Interviewer: The target is a nuclear transport factor 2 family protein from Arthrobacter: MGVHGQIRASELELLASSTRRNGARLRRLLHPEFLEIGRSGRRWTREEMIASLGDEEQRPAPETDEWEFSDLAPHLVLVTYRIQTGTTEDPRHRQSRHTSVWDTSSGQPRLRFHQGTPVLGSSE

The starting design is a 92-residue minibinder: SSALERVAARIAALLAELMVLDPKIITIEDKLKAGGVGGEEAARLRARAEELKAKRRKVNKKLAKALRRQRRLENGGNDPDADRPDDPDDVL

Where do the two meet?

Designer: The binder's second helix lies along the target helix carrying Glu47, Glu48, Ala51 and Asp55. Its acidic C-terminal tail runs past target Arg42 and Arg43, follows the loop at Arg39 and Ser40, and ends among target Trp44, Met49, Leu53 and His114. These structures, and every verdict on whether binding strengthens, weakens or holds, are computed rather than measured.

Interviewer: With the start as our working design, what does Pro23→Asp in the binder do?

Designer: Predicted affinity stays about level, so proline remains. Neither residue makes a steady target contact from this spot in the first helix. Neighboring Asp22 gains a salt bridge to target Arg27, while binder Asn60 and Arg71 lose hydrogen bonds, and these changes may offset each other.

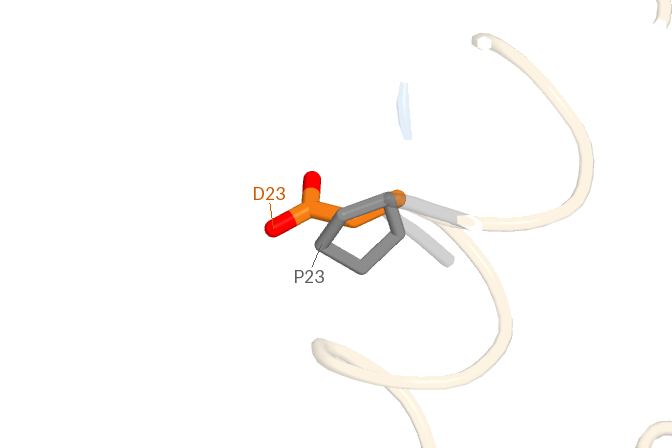
Pro23→Asp, with the old binder laid onto the new pose, the old side chain gray and the new one orange; target residues, otherwise blue, are too distant to draw. Throughout, dashed lines are the polar contacts of just the one model drawn; only those that persist from model to model count as bonds in the text.

Interviewer: What about Pro85→Glu, in the tail?

Designer: The calculation has no real preference, and the variant is set aside. Proline's backbone hydrogen-bonds to target Arg42, whereas glutamate only grazes that arginine. Despite their opposite charges, no salt bridge forms.

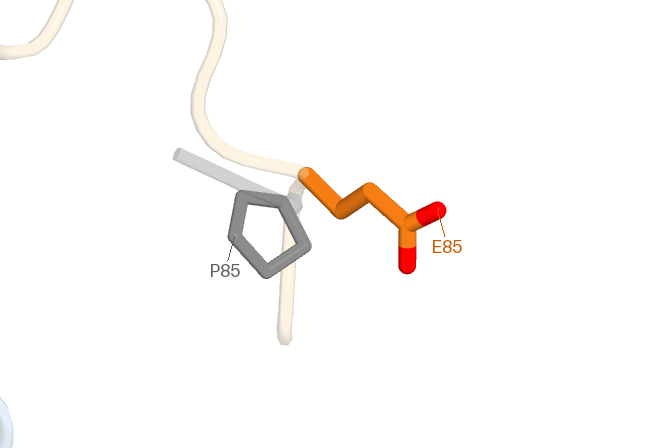
Pro85→Glu, with no target residue near enough to draw.

Interviewer: And Asp87→Phe together with Asp90→Phe?

Designer: The pair is expected to reduce affinity and is dropped. Binder Asp87 has little contact to lose, but Asp90 hydrogen-bonds to target Ser40 and Trp44 and to the backbone of Arg39 and Ser40. The variant cannot be placed reliably on the target. Losing the Asp90 network is the likelier cause, though the pair doesn't separate the two effects.

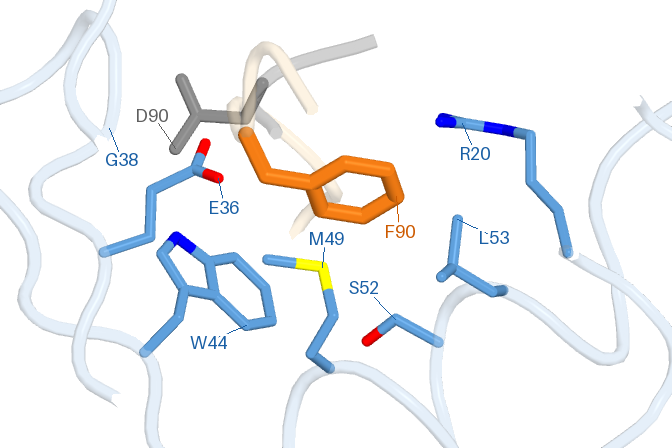
Asp90→Phe, with target residues including Gly38, Trp44 and Met49.

Interviewer: How does Leu92→Phe fare at the binder's tip?

Designer: It leaves predicted affinity essentially unchanged, so leucine stays. Leucine rests against target Met49 and His114, with a backbone hydrogen bond to Glu36. Phenylalanine keeps these, reaches target Leu14, Leu15 and Leu111, and adds a backbone bond to Arg39, while binder Asn60 loses its hydrogen bond. This hydrophobic pocket seems to have room for a ring without rewarding it.

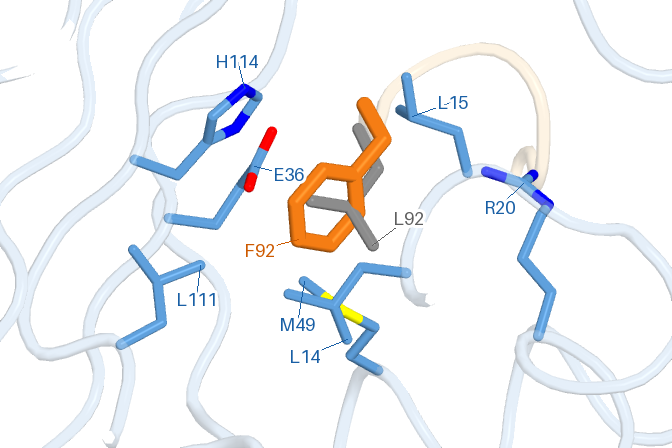
Leu92→Phe, with target Leu14, Leu15, Met49, Leu111 and His114.

Interviewer: What happens with Asp90→Asn alone?

Designer: Predicted affinity falls, and aspartate is retained. Asparagine is nearly the same size, yet the binding pose becomes uncertain. It removes the charge and swaps a hydrogen-bond acceptor for a donor. I infer that the donors around the target's Ser40 loop and Trp44 need a carboxylate.

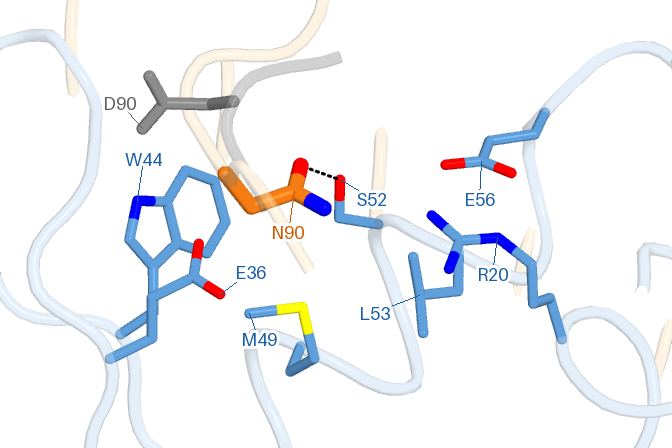
Asp90→Asn, with target Arg20, Trp44 and Glu56 among the residues shown.

Interviewer: And Asp90→Tyr?

Designer: It is disfavored by the calculation and discarded. No dependable pose emerges, so its contacts are unknown. Tyrosine can hydrogen-bond, but a hydroxyl on a bulky ring probably cannot reproduce aspartate's compact fit against the target loop.

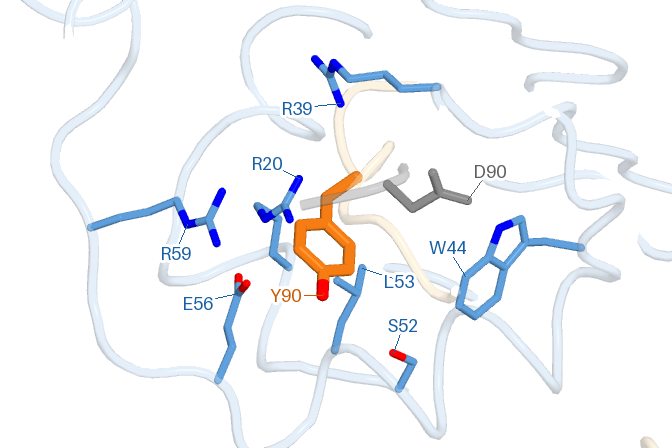
Asp90→Tyr laid onto the earlier design's pose, with target Arg39, Trp44 and Arg59.

Interviewer: What about Arg68→Ala with Asp90→Gln?

Designer: That gives a predicted loss, and neither is kept. Binder Arg68, in the second helix, sits near target Arg42, so alanine could in principle ease repulsion. But glutamine removes the carboxylate at position 90, and the complex is no longer modelled with confidence. The alanine's own effect can't be read from this pair.

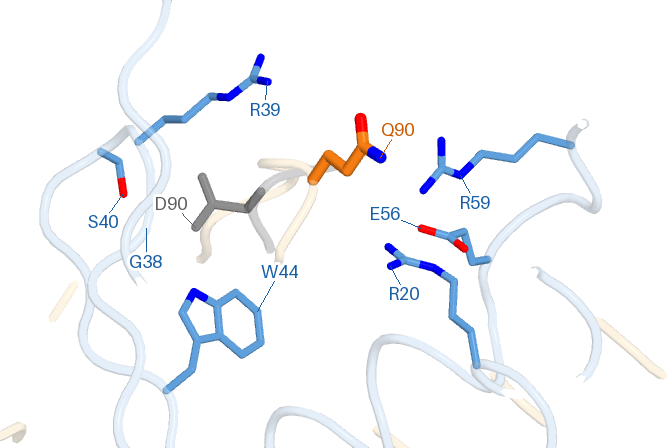
Asp90→Gln, with target Gly38, Arg39, Ser40 and Trp44.

Interviewer: What does Val91→Pro do?

Designer: It is expected to reduce affinity, so valine stays. Valine nestles against target Glu36, Trp44, Met49 and Leu53, while its backbone hydrogen-bonds to Arg20 and Arg39. The proline variant has no trustworthy placement. Its ring restricts the backbone and removes the amide hydrogen, which plausibly upsets both bonding and packing.

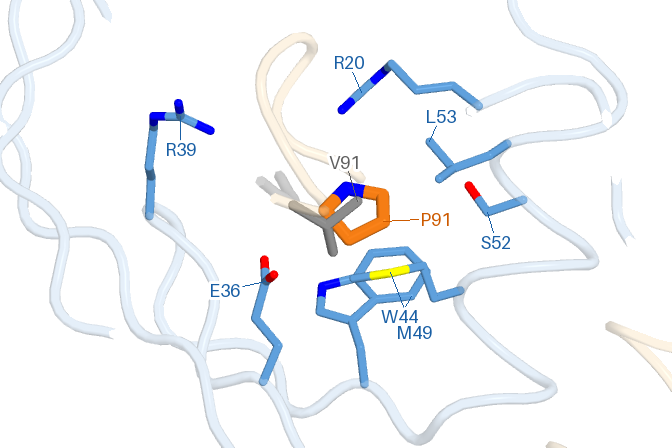
Val91→Pro, with target Arg20, Arg39, Trp44, Met49 and Leu53.

Interviewer: And Arg57→Val, in the second helix?

Designer: There is no clear predicted gain or loss, and arginine remains. Valine still leans on target Asp55, although the hydrogen bonds to it from binder positions 57 and 60 disappear. Binder Asp22 gains a salt bridge to target Arg27, which may compensate.

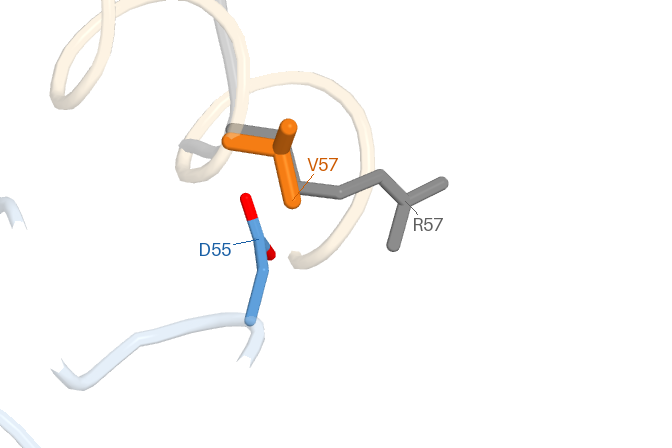
Arg57→Val and target Asp55, with the old binder laid onto the new pose.

Interviewer: What about Leu15→Asn, in the first helix?

Designer: Predicted affinity holds about steady, and the working design stands. Leucine only brushes target Arg27 and Glu47, and asparagine makes no lasting contact, so little packing seems to be at stake. Binder Arg71 and Arg84 lose hydrogen bonds to the target backbone without evident cost.

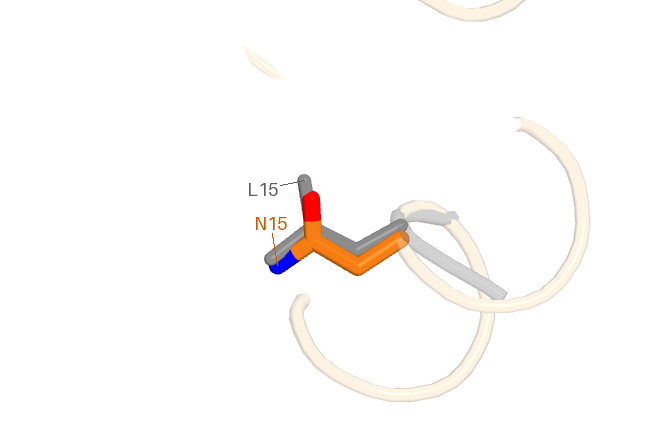
Leu15→Asn, with the old binder laid onto the new pose and no target residue within drawing range.

Interviewer: How do Asp90→Gly and Leu92→Ser fare together?

Designer: The calculation disfavors them, and both are dropped. Glycine deletes the side chain that bonds to the target's Ser40 loop, while serine removes the hydrophobic bulk that meets target Met49 and His114. Where this variant sits is unclear, and either substitution could contribute.

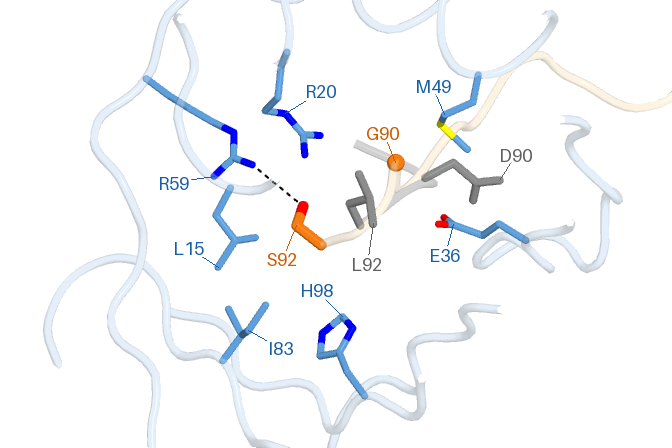
Asp90→Gly and Leu92→Ser, with target Leu15, Arg20, Glu36 and Met49.

Interviewer: And Asp86→Tyr?

Designer: It is about neutral in the calculation and isn't adopted. Aspartate forms a salt bridge with target Arg42. Tyrosine instead lies against target Arg42, Trp44, Glu48, Ala51 and Ser52, while binder Pro85 loses its backbone bond and Asp81 gains a bond to the backbone of target Arg43. This looks like an even trade of charge pairing for packing.

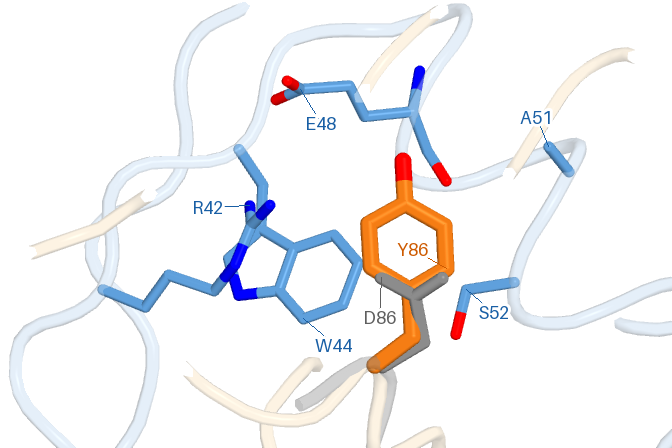
Asp86→Tyr, with target Arg42, Trp44, Glu48, Ala51 and Ser52.

Interviewer: What about Arg57→Met with Val91→Phe?

Designer: Predicted affinity falls, so neither carries forward. The variant has no reliable pose to inspect. Since position 57 tolerates valine, I suspect that phenylalanine is too large for the space binder Val91 fills between target Trp44, Met49 and Leu53, but neither substitution is tested alone.

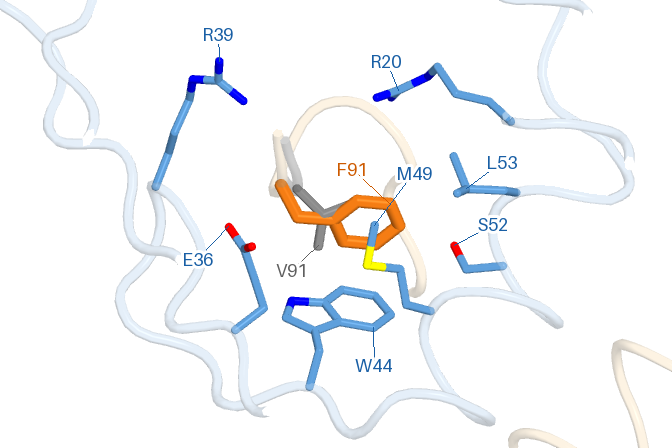
Val91→Phe, with target Glu36, Trp44, Met49 and Leu53.

Interviewer: What does Asn60→Ser do in the second helix?

Designer: It brings a large predicted gain, and this variant becomes the working design. Asparagine contacts target Ala51 and hydrogen-bonds to Asp55, whereas serine scarcely reaches either. The contacts don't explain the gain, especially as other variants lose that bond without benefit. Perhaps a smaller side chain lets the helices settle together more easily.

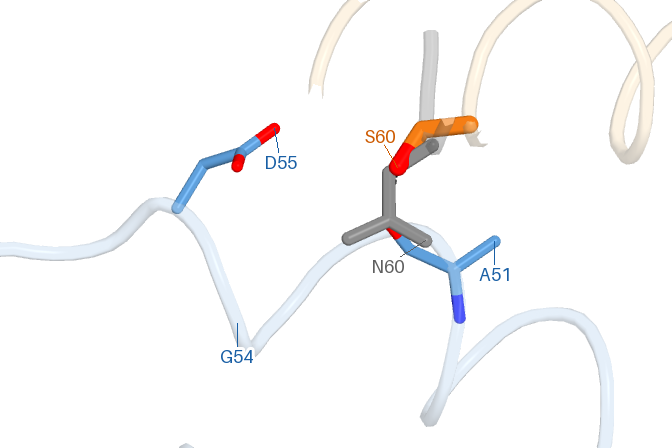
Asn60→Ser, with target Ala51, Gly54 and Asp55.

Interviewer: And Pro23→Asp, now with Ser60 in place?

Designer: This time it is expected to reduce affinity, so proline stays. Neither residue engages the target steadily, and the contacts offer no reason for the loss. A substitution that is neutral in one design need not be neutral in another.

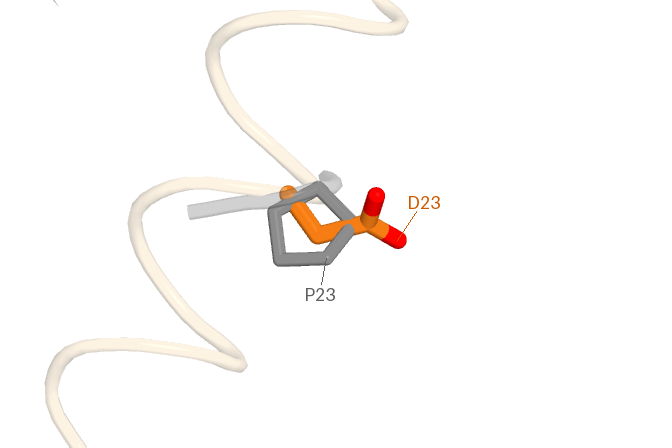
Pro23→Asp, with the old binder laid onto the new pose and no target residue close enough to show.

Interviewer: What about Pro85→Glu with Asp87→Asn?

Designer: The pair is favored by the calculation, and both join the working design. Binder Glu85 keeps the backbone hydrogen bond to target Arg42. Position 87 still only skims target Trp44, and now Ser52 too, while far away binder Ile26 gains contact with target Ser18. These modest changes give no clear explanation. Glutamate alone is neutral in the starting design, but that design lacks Ser60, so neither substitution can take the credit.

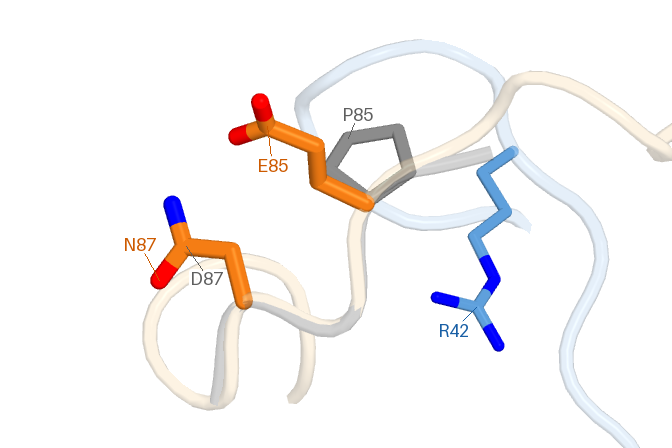
Pro85→Glu and Asp87→Asn, with target Arg42.

Interviewer: And Arg56→Asn, in the second helix?

Designer: Predicted affinity rises sharply, and the substitution is kept. Arginine forms a salt bridge with target Asp55, contacts Gly54 and hydrogen-bonds to the backbone of Ile50 and Ala51. Asparagine instead sits against target Gly23, and the pose shifts. Binder Leu15 and Met19 lose their packing, while Leu18 meets target Arg27, and binder Asp22 contacts target Ala24 and forms a salt bridge with Arg27. The long arginine may have held the helices in a less favorable position despite its own good contacts.

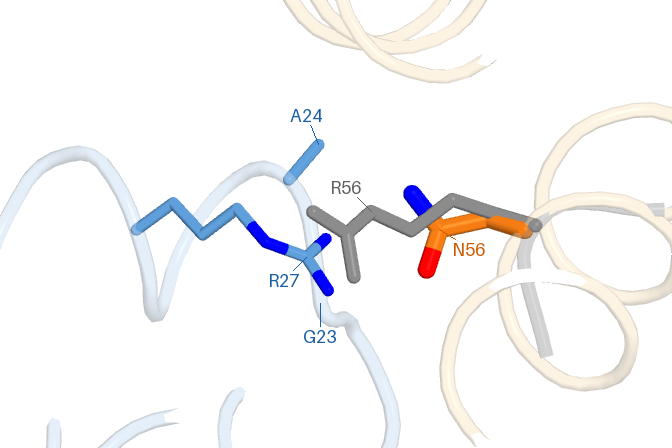
Arg56→Asn, with the old binder laid onto the new pose and target Gly23, Ala24 and Arg27.

Interviewer: Which design comes out best overall?

Designer: The one carrying Arg56→Asn, Asn60→Ser, Pro85→Glu and Asp87→Asn, a combination expected to enhance affinity greatly over the start. Its interface is modelled with confidence, and its sequence is: SSALERVAARIAALLAELMVLDPKIITIEDKLKAGGVGGEEAARLRARAEELKAKNRKVSKKLAKALRRQRRLENGGNDPDADREDNPDDVL

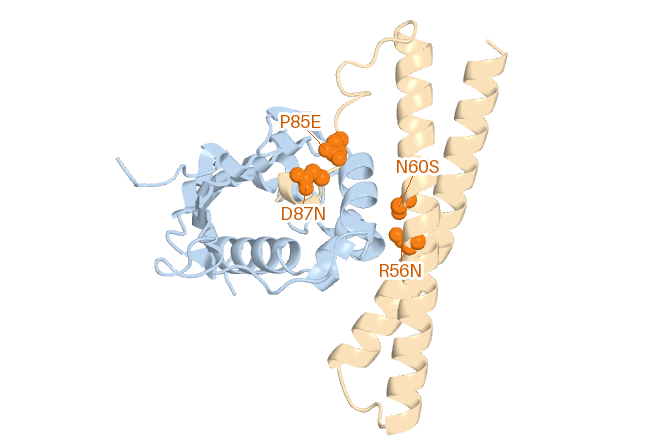
The whole final complex, with the target pale blue, the binder pale orange and side chains that differ from the start as orange spheres.

Interviewer: So what does this target want from a binder?

Designer: The predictions favor a tail anchored by Asp90, whose compact carboxylate suits the target's Arg39–Ser40 backbone and Trp44. Beside it they favor valine at 91 and a hydrophobic residue at 92, either leucine or phenylalanine. Binder Asp89 and Asp86 pair with target Arg59 and Arg42 respectively, although tyrosine serves about as well at 86. Glu85 and Asn87 are favored as a pair.

On the second helix, they favor the shorter polar side chains Asn56 and Ser60. In the resulting pose, binder Leu18, Asp22 and Ser60 gather around target Arg27, while binder Glu29, Lys61 and Arg71 form salt bridges with target Arg25, Asp55 and Glu48 respectively.

The predictions argue against replacing Asp90, even with asparagine, against proline and probably bulky rings at 91, and against aspartate at 23 once Ser60 is present. Extra contact alone earns no predicted gain here, and the largest gains come from shortening the side chains at binder positions 56 and 60.